The target is an ESAT-6-like protein from Bacillales.

Target sequence: MSGNIRVTPAELEQVASRYLQESSMANEQVTRLDNMIDQLVSMWEGQASQAFADQYAELRPSYVRMSQLLEEVSRQLQSASNALQEADSNVANQIRG

Starting binder sequence: LKKALKKFEKSSESLNKKIDEVFEAMENADDAKDKEAIAKMLRDLLSDMGENANKAGEAAEND

This is the structural model for those sequences.
């Protein structure tokens, strides 16, 4: 429930790293799909291969946007981790005389 | 946040698998039957791609 959600800087950084990995993988998937479509069009002259290429071209910007979102979430989590560490350090310094 | 991440990780793994399968099918493609099989796989792949992008857009809208 509320108030029982406890996160550490280390947990935030682990999740941030996983989001960044997924962003990187999404970019790699776009590169692989670009190559796949180029090969498909080269192999299969005709309307069918071009129809798939057109459909992919319509989806590609949304997938790239997804990759950017994943990276942004990673950056926000890293920033939250840094803020938690700074807050903890500030409290410790105030306790120390 | 971990729940949404697990969804993306699963979706990413599934898409990678389909990408691998299509490349393998293209390497082995010789005839019209092989082309039809590849077309089916591409349709499924593009459908998954669209779903992943939509889910990311919805998550961002709610966050």
């Amino acid at each position: 429930m509320s108030g029982n959600i406890r996160v550490t800087p280390a947990e935030l950084e682990q999740v941030a790293s996983r989001y960044l990995q997924e962003s990187s993988m999404a970019n790699e998937q776009v590169t692989r799909l670009d190559n796949m479509i180029d090969q498909l069009v080269s192999m299969w002259e005709g309307q069918a291969s071009q129809a798939f290429a057109d459909q992919y071209a319509e989806l590609r910007p949304s997938y790239v946007r997804m990759s950017q979102l994943l990276e942004e979430v990673s950056r926000q989590l890293q920033s939250a981790s840094n803020a938690l560490q700074e807050a903890d350090s500030n409290v410790a310094n105030q306790i120390r005389g | 946040l971990k729940k949404a991440l697990k969804k993306f990780e699963k979706s990413s793994e599934s898409l990678n698998k389909k990408i691998d399968e299509v490349f393998e099918a293209m390497e082995n493609a010789d005839d019209a039957k092989d082309k039809e099989a590849i077309a089916k796989m591409l349709r499924d792949l593009l459908s998954d791609m669209g779903e992943n992008a939509n889910k990311a857009g919805e998550a961002a809208e709610n966050d």

All structures and binding outcomes described here come from computational prediction, and none has been measured.

The first mutant has arginine in place of both Glu9 and Lys35, and methionine in place of Leu45. In the starting binder, Glu9 forms a salt bridge with target Arg18 and lies near target Glu22, Lys35 rests on target Trp44, and Leu45 meets target Leu33 and Met36. Predicted affinity declines from that of this parent. Arg9 pairs with Glu22 but now faces the like charge of Arg18, while the other two replacements keep their partners. The charge reversal may contribute, though it is not tested alone.

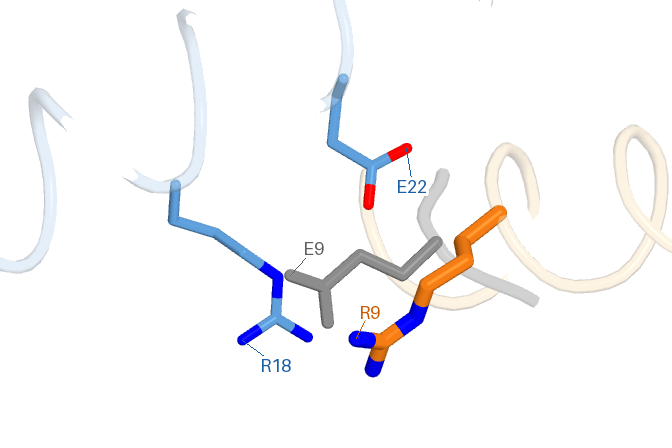
Arginine in place of Glu9 beside target Arg18 and Glu22, with the old side chain gray, the new one orange and target residues blue. Here and below, any dashes link polar atoms that lie close in one sampled model; the text follows the consensus of the predictions, so the two can differ.

The starting binder next receives phenylalanine in place of Ile19, a first-helix residue that packs against target Gln29, Arg32, Leu33 and Met36. Assessed for binding to the target, the mutant is predicted to bind far less strongly than the parent. The model finds no reliable arrangement of the complex. A rigid ring is probably too bulky for this enclosed position.

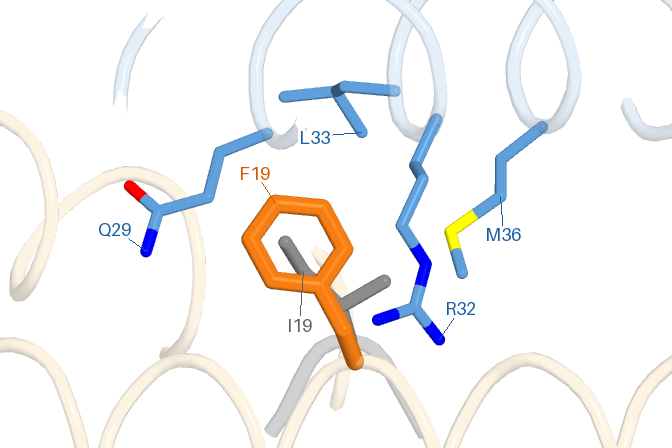
Phenylalanine in place of Ile19, with target Gln29, Arg32, Leu33 and Met36.

Another mutant has tyrosine in place of Ile19, amid the same target residues. The model expects binding to fall steeply. Again the binder cannot be placed with confidence. The hydroxyl offers no rescue, which suggests that the size of the ring is the obstacle.

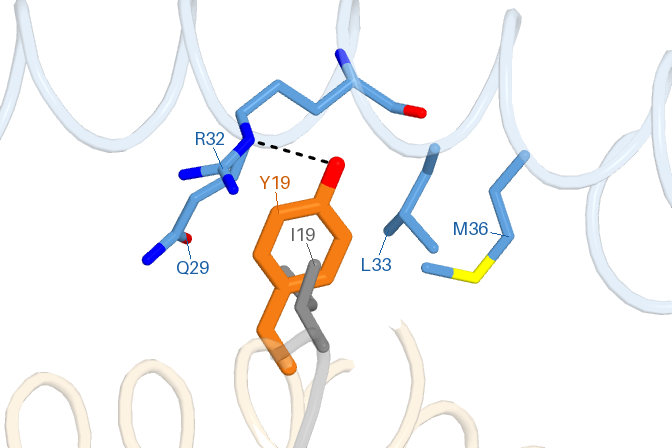
Tyrosine in place of Ile19, with target Gln29, Arg32, Leu33 and Met36.

Threonine in place of Leu1 is combined with glutamate in place of Leu45. Leu1 touches target Tyr19 and Leu77 and hydrogen-bonds to that tyrosine through its backbone, while Leu45 lies against target Leu33 and Met36. The resulting protein is predicted to be a much looser binder than the parent. No dependable complex emerges. Burying a carboxylate among nonpolar side chains is a plausible cause, although the loss of Leu1 may also matter.

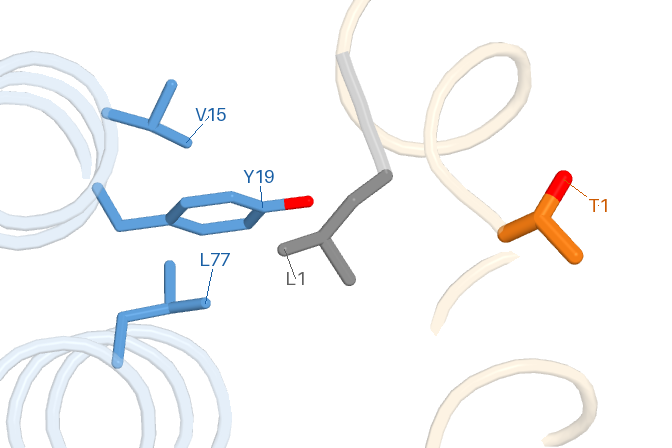
Threonine in place of Leu1, laid onto the parent's pose, with target Val15, Tyr19 and Leu77.

The next mutant carries glutamine in place of Phe8, whose ring contacts target Met66 and Leu70. We would expect its binding to be stronger than the parent's. Gln8 keeps Leu70, leaves Met66 and reaches target Glu22. The site seems to border both polar and nonpolar surface, which may suit a flexible amide better than a ring. This mutant becomes the parent.

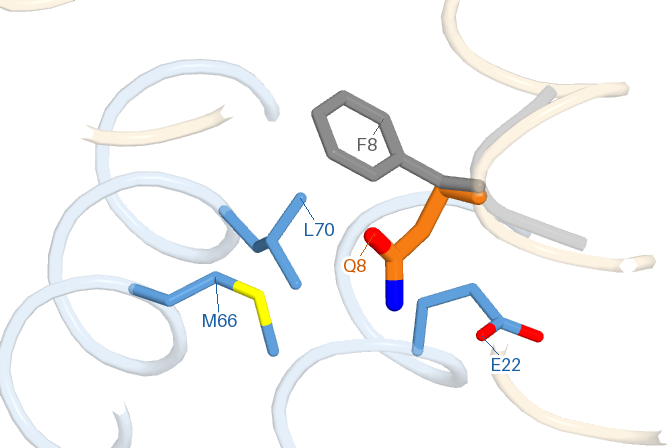
Glutamine in place of Phe8, with target Glu22, Met66 and Leu70.

Phenylalanine in place of Leu46 is paired with glutamine in place of Asp63. Leu46, on the second helix, packs against target Gln55, Tyr56 and Leu59, and the terminal Asp63 has no lasting target contact. Adding these replacements is predicted to make binding tighter. Phe46 retains the leucine's partners and adds target Phe52, Gln63 only grazes target Gln76, and the binder's Gln8 gains a hydrogen bond to target Glu22. Fuller aromatic packing is the likelier explanation, but the two replacements are not separated. Both are carried forward.

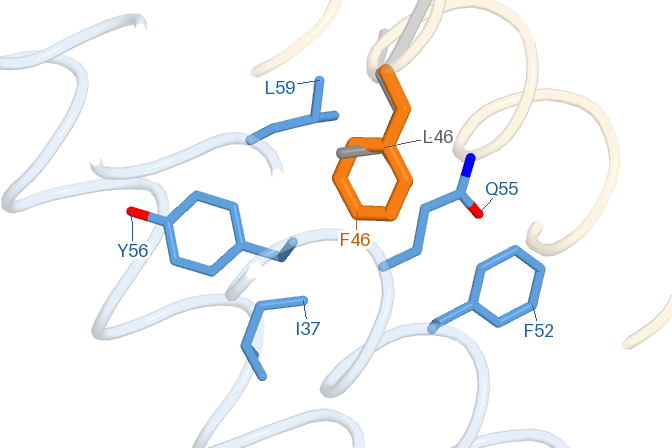
Phenylalanine in place of Leu46, with target Ile37, Phe52, Gln55, Tyr56 and Leu59.

The new parent receives arginine in place of Met49, which sits among target Leu33, Tyr56, Leu59 and Tyr63. Predicted affinity shows a large decline. Arg49 keeps only Tyr63, and contacts shift along the binder's first helix, where Leu15 loses target Tyr63 and Ile19 loses target Met36. This hydrophobic pocket probably cannot accommodate a charged group.

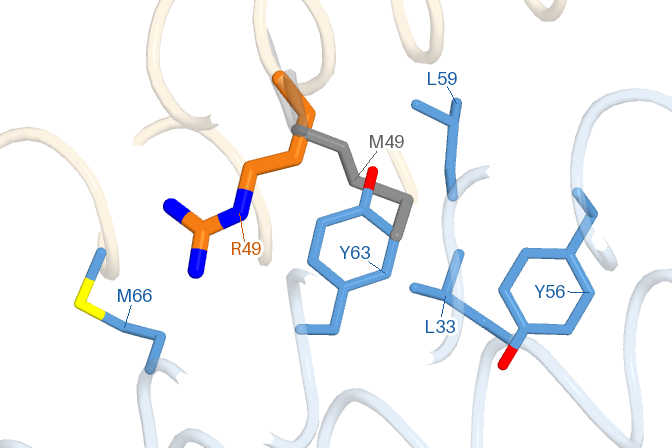
Arginine in place of Met49, with target Leu33, Tyr56, Leu59, Tyr63 and Met66.

Asparagine in place of Ile19 alters the residue lying against target Gln29, Arg32, Leu33 and Met36. In the model, this mutant binds about as strongly as the parent. Asn19 hydrogen-bonds to Gln29 and still touches Arg32, while the binder's Ser12 loses its bonds to Gln29. Given the aromatic results, size appears to matter more here than polarity. The parent is retained.

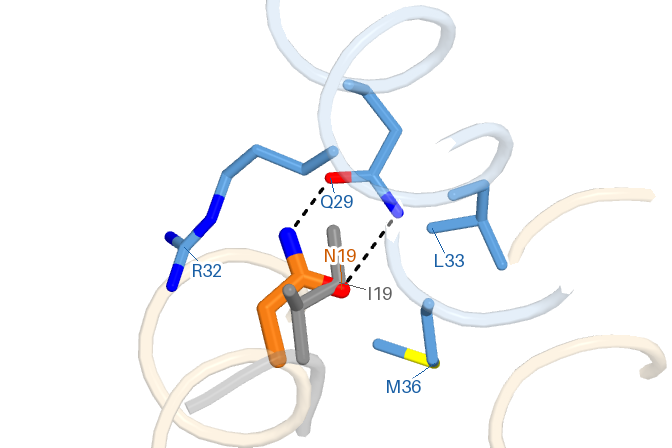
Asparagine in place of Ile19, with target Gln29, Arg32, Leu33 and Met36.

Tryptophan in place of Asp20 accompanies tyrosine in place of Phe46. Asp20 forms a salt bridge with target Arg32, and Phe46 contacts target Phe52, Gln55, Tyr56 and Leu59. The model expects binding to hold roughly steady. Trp20 scarcely reaches Arg32, whereas Tyr46 preserves the ring's contacts and adds a hydrogen bond to the backbone of Phe52. A loss and a gain may cancel, or both may be small. Neither replacement is kept from this mutant.

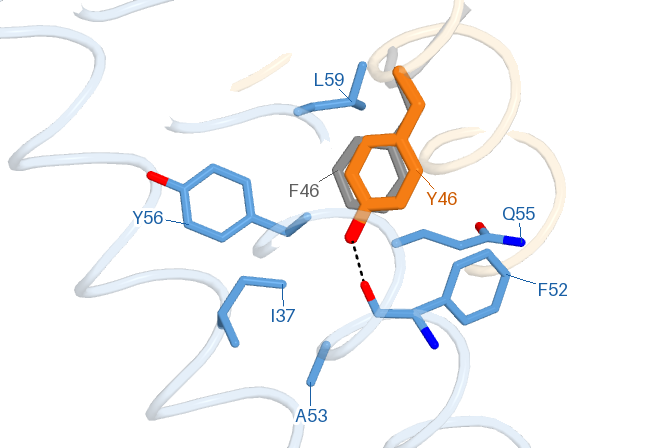
Tyrosine in place of Phe46, with target Ile37, Phe52, Ala53, Gln55, Tyr56 and Leu59.

A triple mutant has isoleucine in place of Glu9, asparagine in place of Phe46 and serine in place of Ala60. In the parent, Glu9 pairs with target Arg18, Phe46 spans target Phe52, Gln55, Tyr56 and Leu59, and Ala60 touches target Leu69. The result is predicted to be a far looser binder. Ile9 cannot form the salt bridge, Asn46 hydrogen-bonds to Gln55 but loses Tyr56, and Ser60 stays on Leu69. Removing the ring and the charge pair could each be costly, and their shares are unknown.

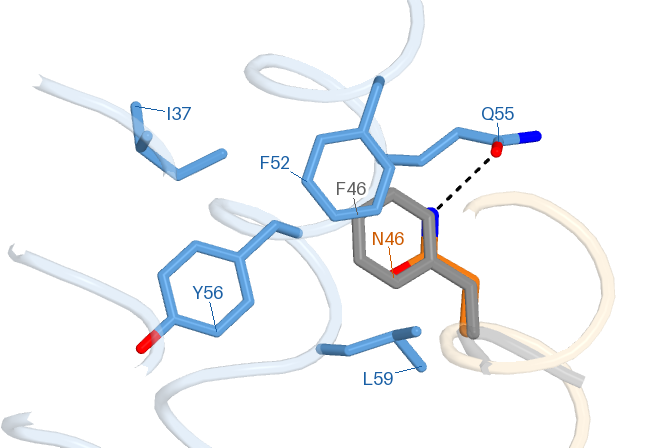
Asparagine in place of Phe46, with target Ile37, Phe52, Gln55, Tyr56 and Leu59.

The next mutant combines tyrosine in place of Ala4, valine in place of Ile19 and tyrosine in place of Phe46. Ala4 only brushes target Tyr19, Ile19 occupies the site by target Arg32 and Leu33, and Phe46 lies in the patch around target Phe52 and Tyr56. Binding is expected to be stronger than the parent's. Tyr4 packs against target Tyr19 and Leu70, Val19 keeps Arg32 and Leu33, and Tyr46 again bonds to the Phe52 backbone. The added packing and the hydrogen bond may both help. All three replacements pass into the new parent.

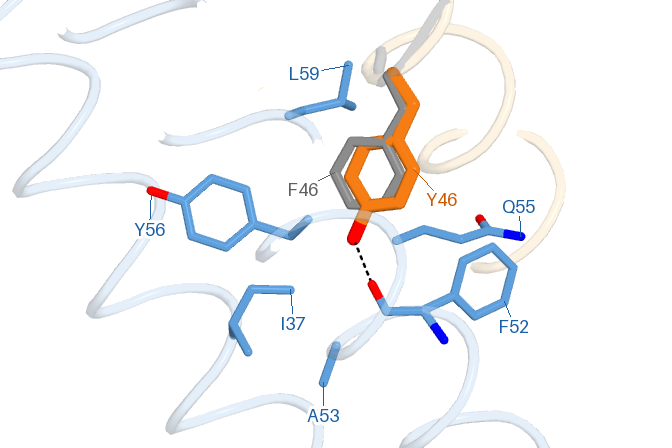
Tyrosine in place of Phe46, with target Ile37, Phe52, Ala53, Gln55, Tyr56 and Leu59.

Leucine in place of Met26 is joined by glutamate in place of Lys35. Met26 reaches target Met36, Gln39, Leu40 and Met43, and Lys35 lies on target Trp44. Adding the pair should, by prediction, make binding weaker. Leu26 no longer reaches Met36, while Glu35 remains on Trp44. The shorter reach of leucine may be responsible, as may a carboxylate against an indole ring, which generally prefers a positive neighbor.

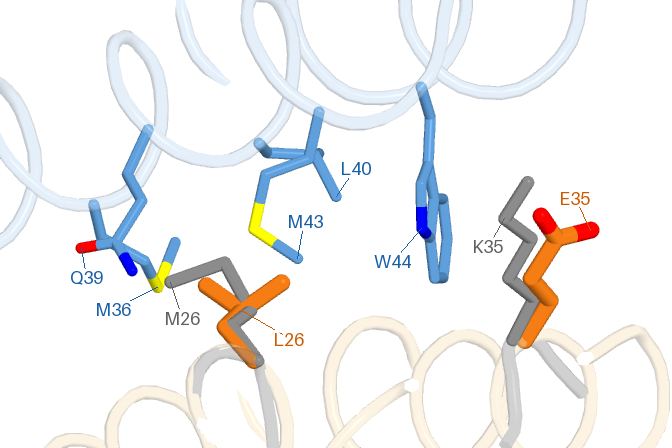
Leucine in place of Met26 and glutamate in place of Lys35, with target Met36, Gln39, Leu40, Met43 and Trp44.

Isoleucine in place of Ala59 changes a second-helix residue with no persistent target contact. Predicted affinity shows no real departure from the parent's. Ile59 also stays clear of the target, so its extra bulk presumably has nothing to act on. The parent is unchanged.

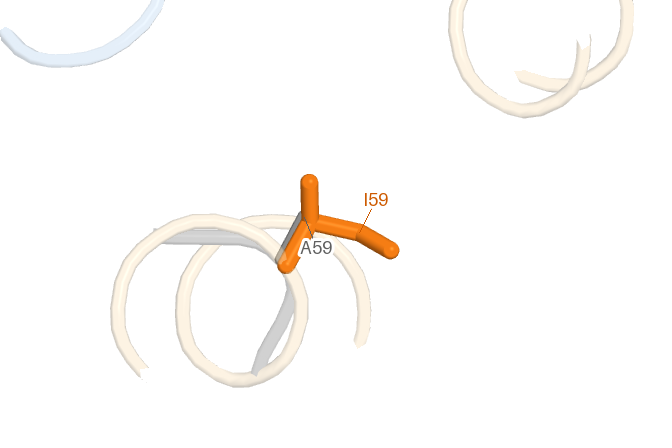
Isoleucine in place of Ala59, with no target residue close enough to be drawn.

Glutamine in place of Arg43 affects a side chain that leans on target Phe52. The mutant is computed to bind about as strongly as the parent. Gln43 makes the same contact, suggesting that the positive charge is dispensable. Arg43 stays in the parent.

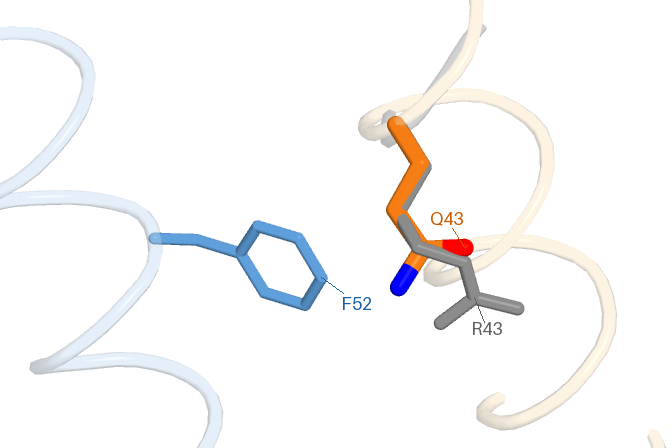
Glutamine in place of Arg43, with target Phe52.

Methionine in place of Leu1, tyrosine in place of Leu5 and tryptophan in place of Glu27 are introduced together. The Leu1 backbone hydrogen-bonds to target Tyr19, Leu5 packs against target Arg18 and Tyr19, and Glu27 just reaches target Gln39. The model expects binding to fall. Met1 touches target Val15 and Leu77 but lacks the backbone bond, Tyr5 adds Val15, and Trp27 finds no stable partner. The binder's Gln8 also loses its bond to target Glu22. Larger residues may displace this end of the helix, though no single replacement can be blamed.

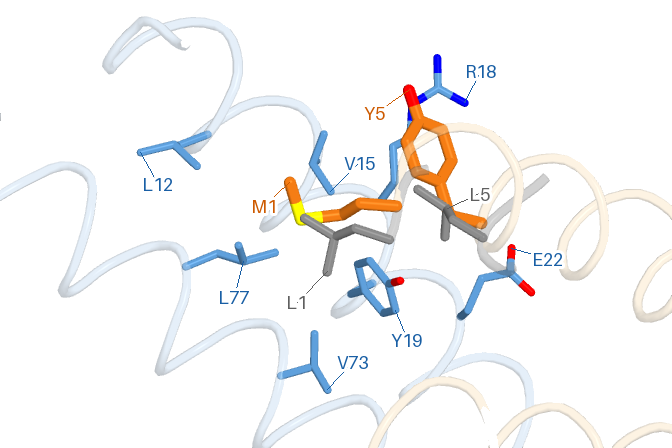
Tyrosine in place of Leu5 and methionine in place of Leu1, with target Leu12, Val15, Arg18, Tyr19, Glu22, Val73 and Leu77.

Leucine in place of Lys2 comes with glycine in place of Ala39. Lys2 contacts target Val15, and Ala39 contacts target Phe52. The resulting binder is predicted to be about as tight as the parent. Leu2 only skims target Val15 and Arg18, and Gly39 is barely in reach of target Trp44 and Phe52. Both original contacts seem to be minor, and the parent is kept.

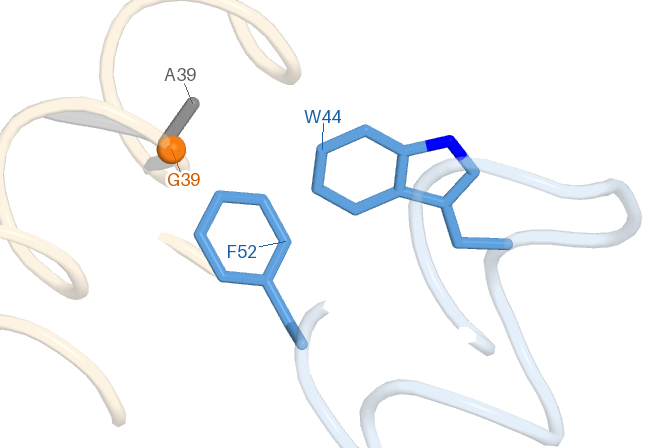
Glycine in place of Ala39, with target Trp44 and Phe52.

Another mutant has glutamate in place of Lys35 and phenylalanine in place of Tyr46. Lys35 rests on target Trp44, and Tyr46 hydrogen-bonds to the backbone of target Phe52 while filling the adjoining patch. We would expect binding weaker than the parent's. Phe46 keeps the packing but cannot make that bond, and Glu35 still touches Trp44. Both mutants containing Glu35 decline in the model, which casts suspicion on it, but the missing hydroxyl may also count.

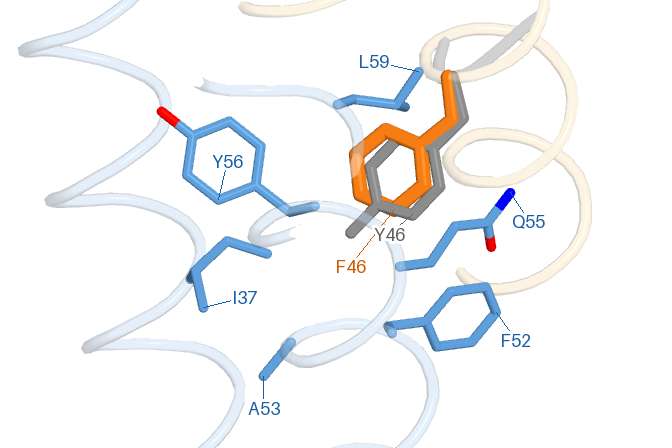
Phenylalanine in place of Tyr46, with target Ile37, Phe52, Ala53, Gln55, Tyr56 and Leu59.

Isoleucine in place of Val19 restores the starting residue where valine meets target Arg32 and Leu33. This replacement is predicted to leave binding about the same. Ile19 regains target Gln29 as the binder's Leu15 loses it. The earlier gain of the triple mutant therefore probably came from Tyr4, Tyr46 or both. The parent keeps Val19.

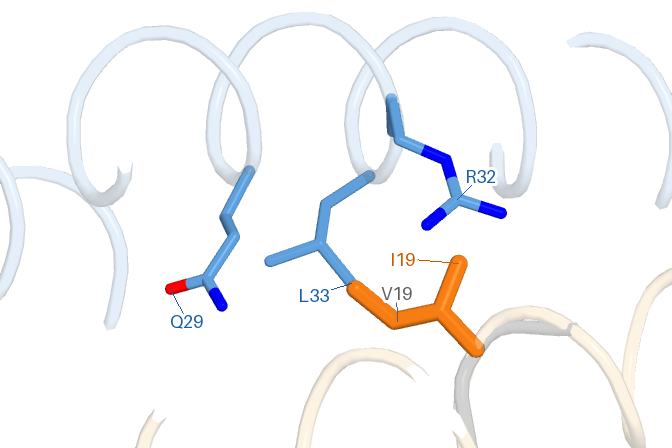
Isoleucine in place of Val19, with target Gln29, Arg32 and Leu33.

The best design overall is this parent, which differs from the start by Tyr4, Gln8, Val19, Tyr46 and Gln63. Its interface is modeled with confidence, and it is predicted to bind far more strongly than the starting binder.

Final binder sequence: LKKYLKKQEKSSESLNKKVDEVFEAMENADDAKDKEAIAKMLRDLYSDMGENANKAGEAAENQ

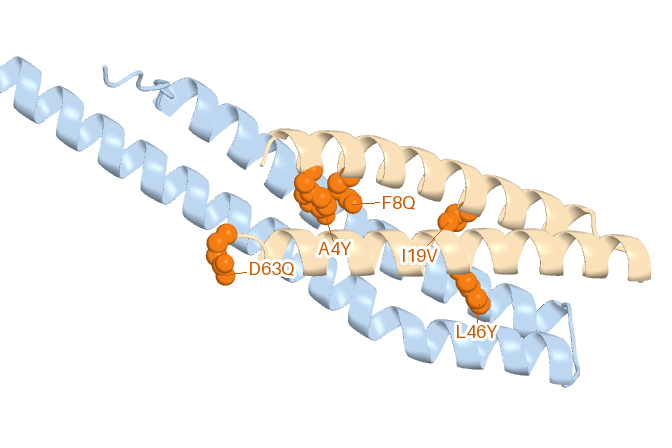
The whole final complex, with the target pale blue, the binder pale orange and the side chains that differ from the start as orange spheres.

The predictions favor a binder whose second helix covers the target's hydrophobic surface with uncharged side chains. Met49 fills the pocket of target Leu33, Tyr56, Leu59 and Tyr63, and Leu45 covers target Leu33 and Met36. Position 46 appears to suit an aromatic ring beside target Phe52 and Tyr56, with tyrosine adding a hydrogen bond to the target backbone.

On the first helix, they favor glutamine over phenylalanine at position 8, near target Glu22, and a compact residue at position 19, where valine, isoleucine and asparagine are all tolerated. Tyr4 against target Tyr19 and Leu70 probably helps. Glu9 opposite target Arg18, Met26 by target Met36 and Lys35 on target Trp44 seem worth keeping, although all were changed only in combination. Binder positions 2, 39, 43 and 59 appear permissive.

The clearest things to avoid are an aromatic ring at position 19 and arginine at position 49. On evidence from combined replacements, the predictions also disfavor glutamate at 35 or 45, asparagine at 46 and added bulk at 1 and 5.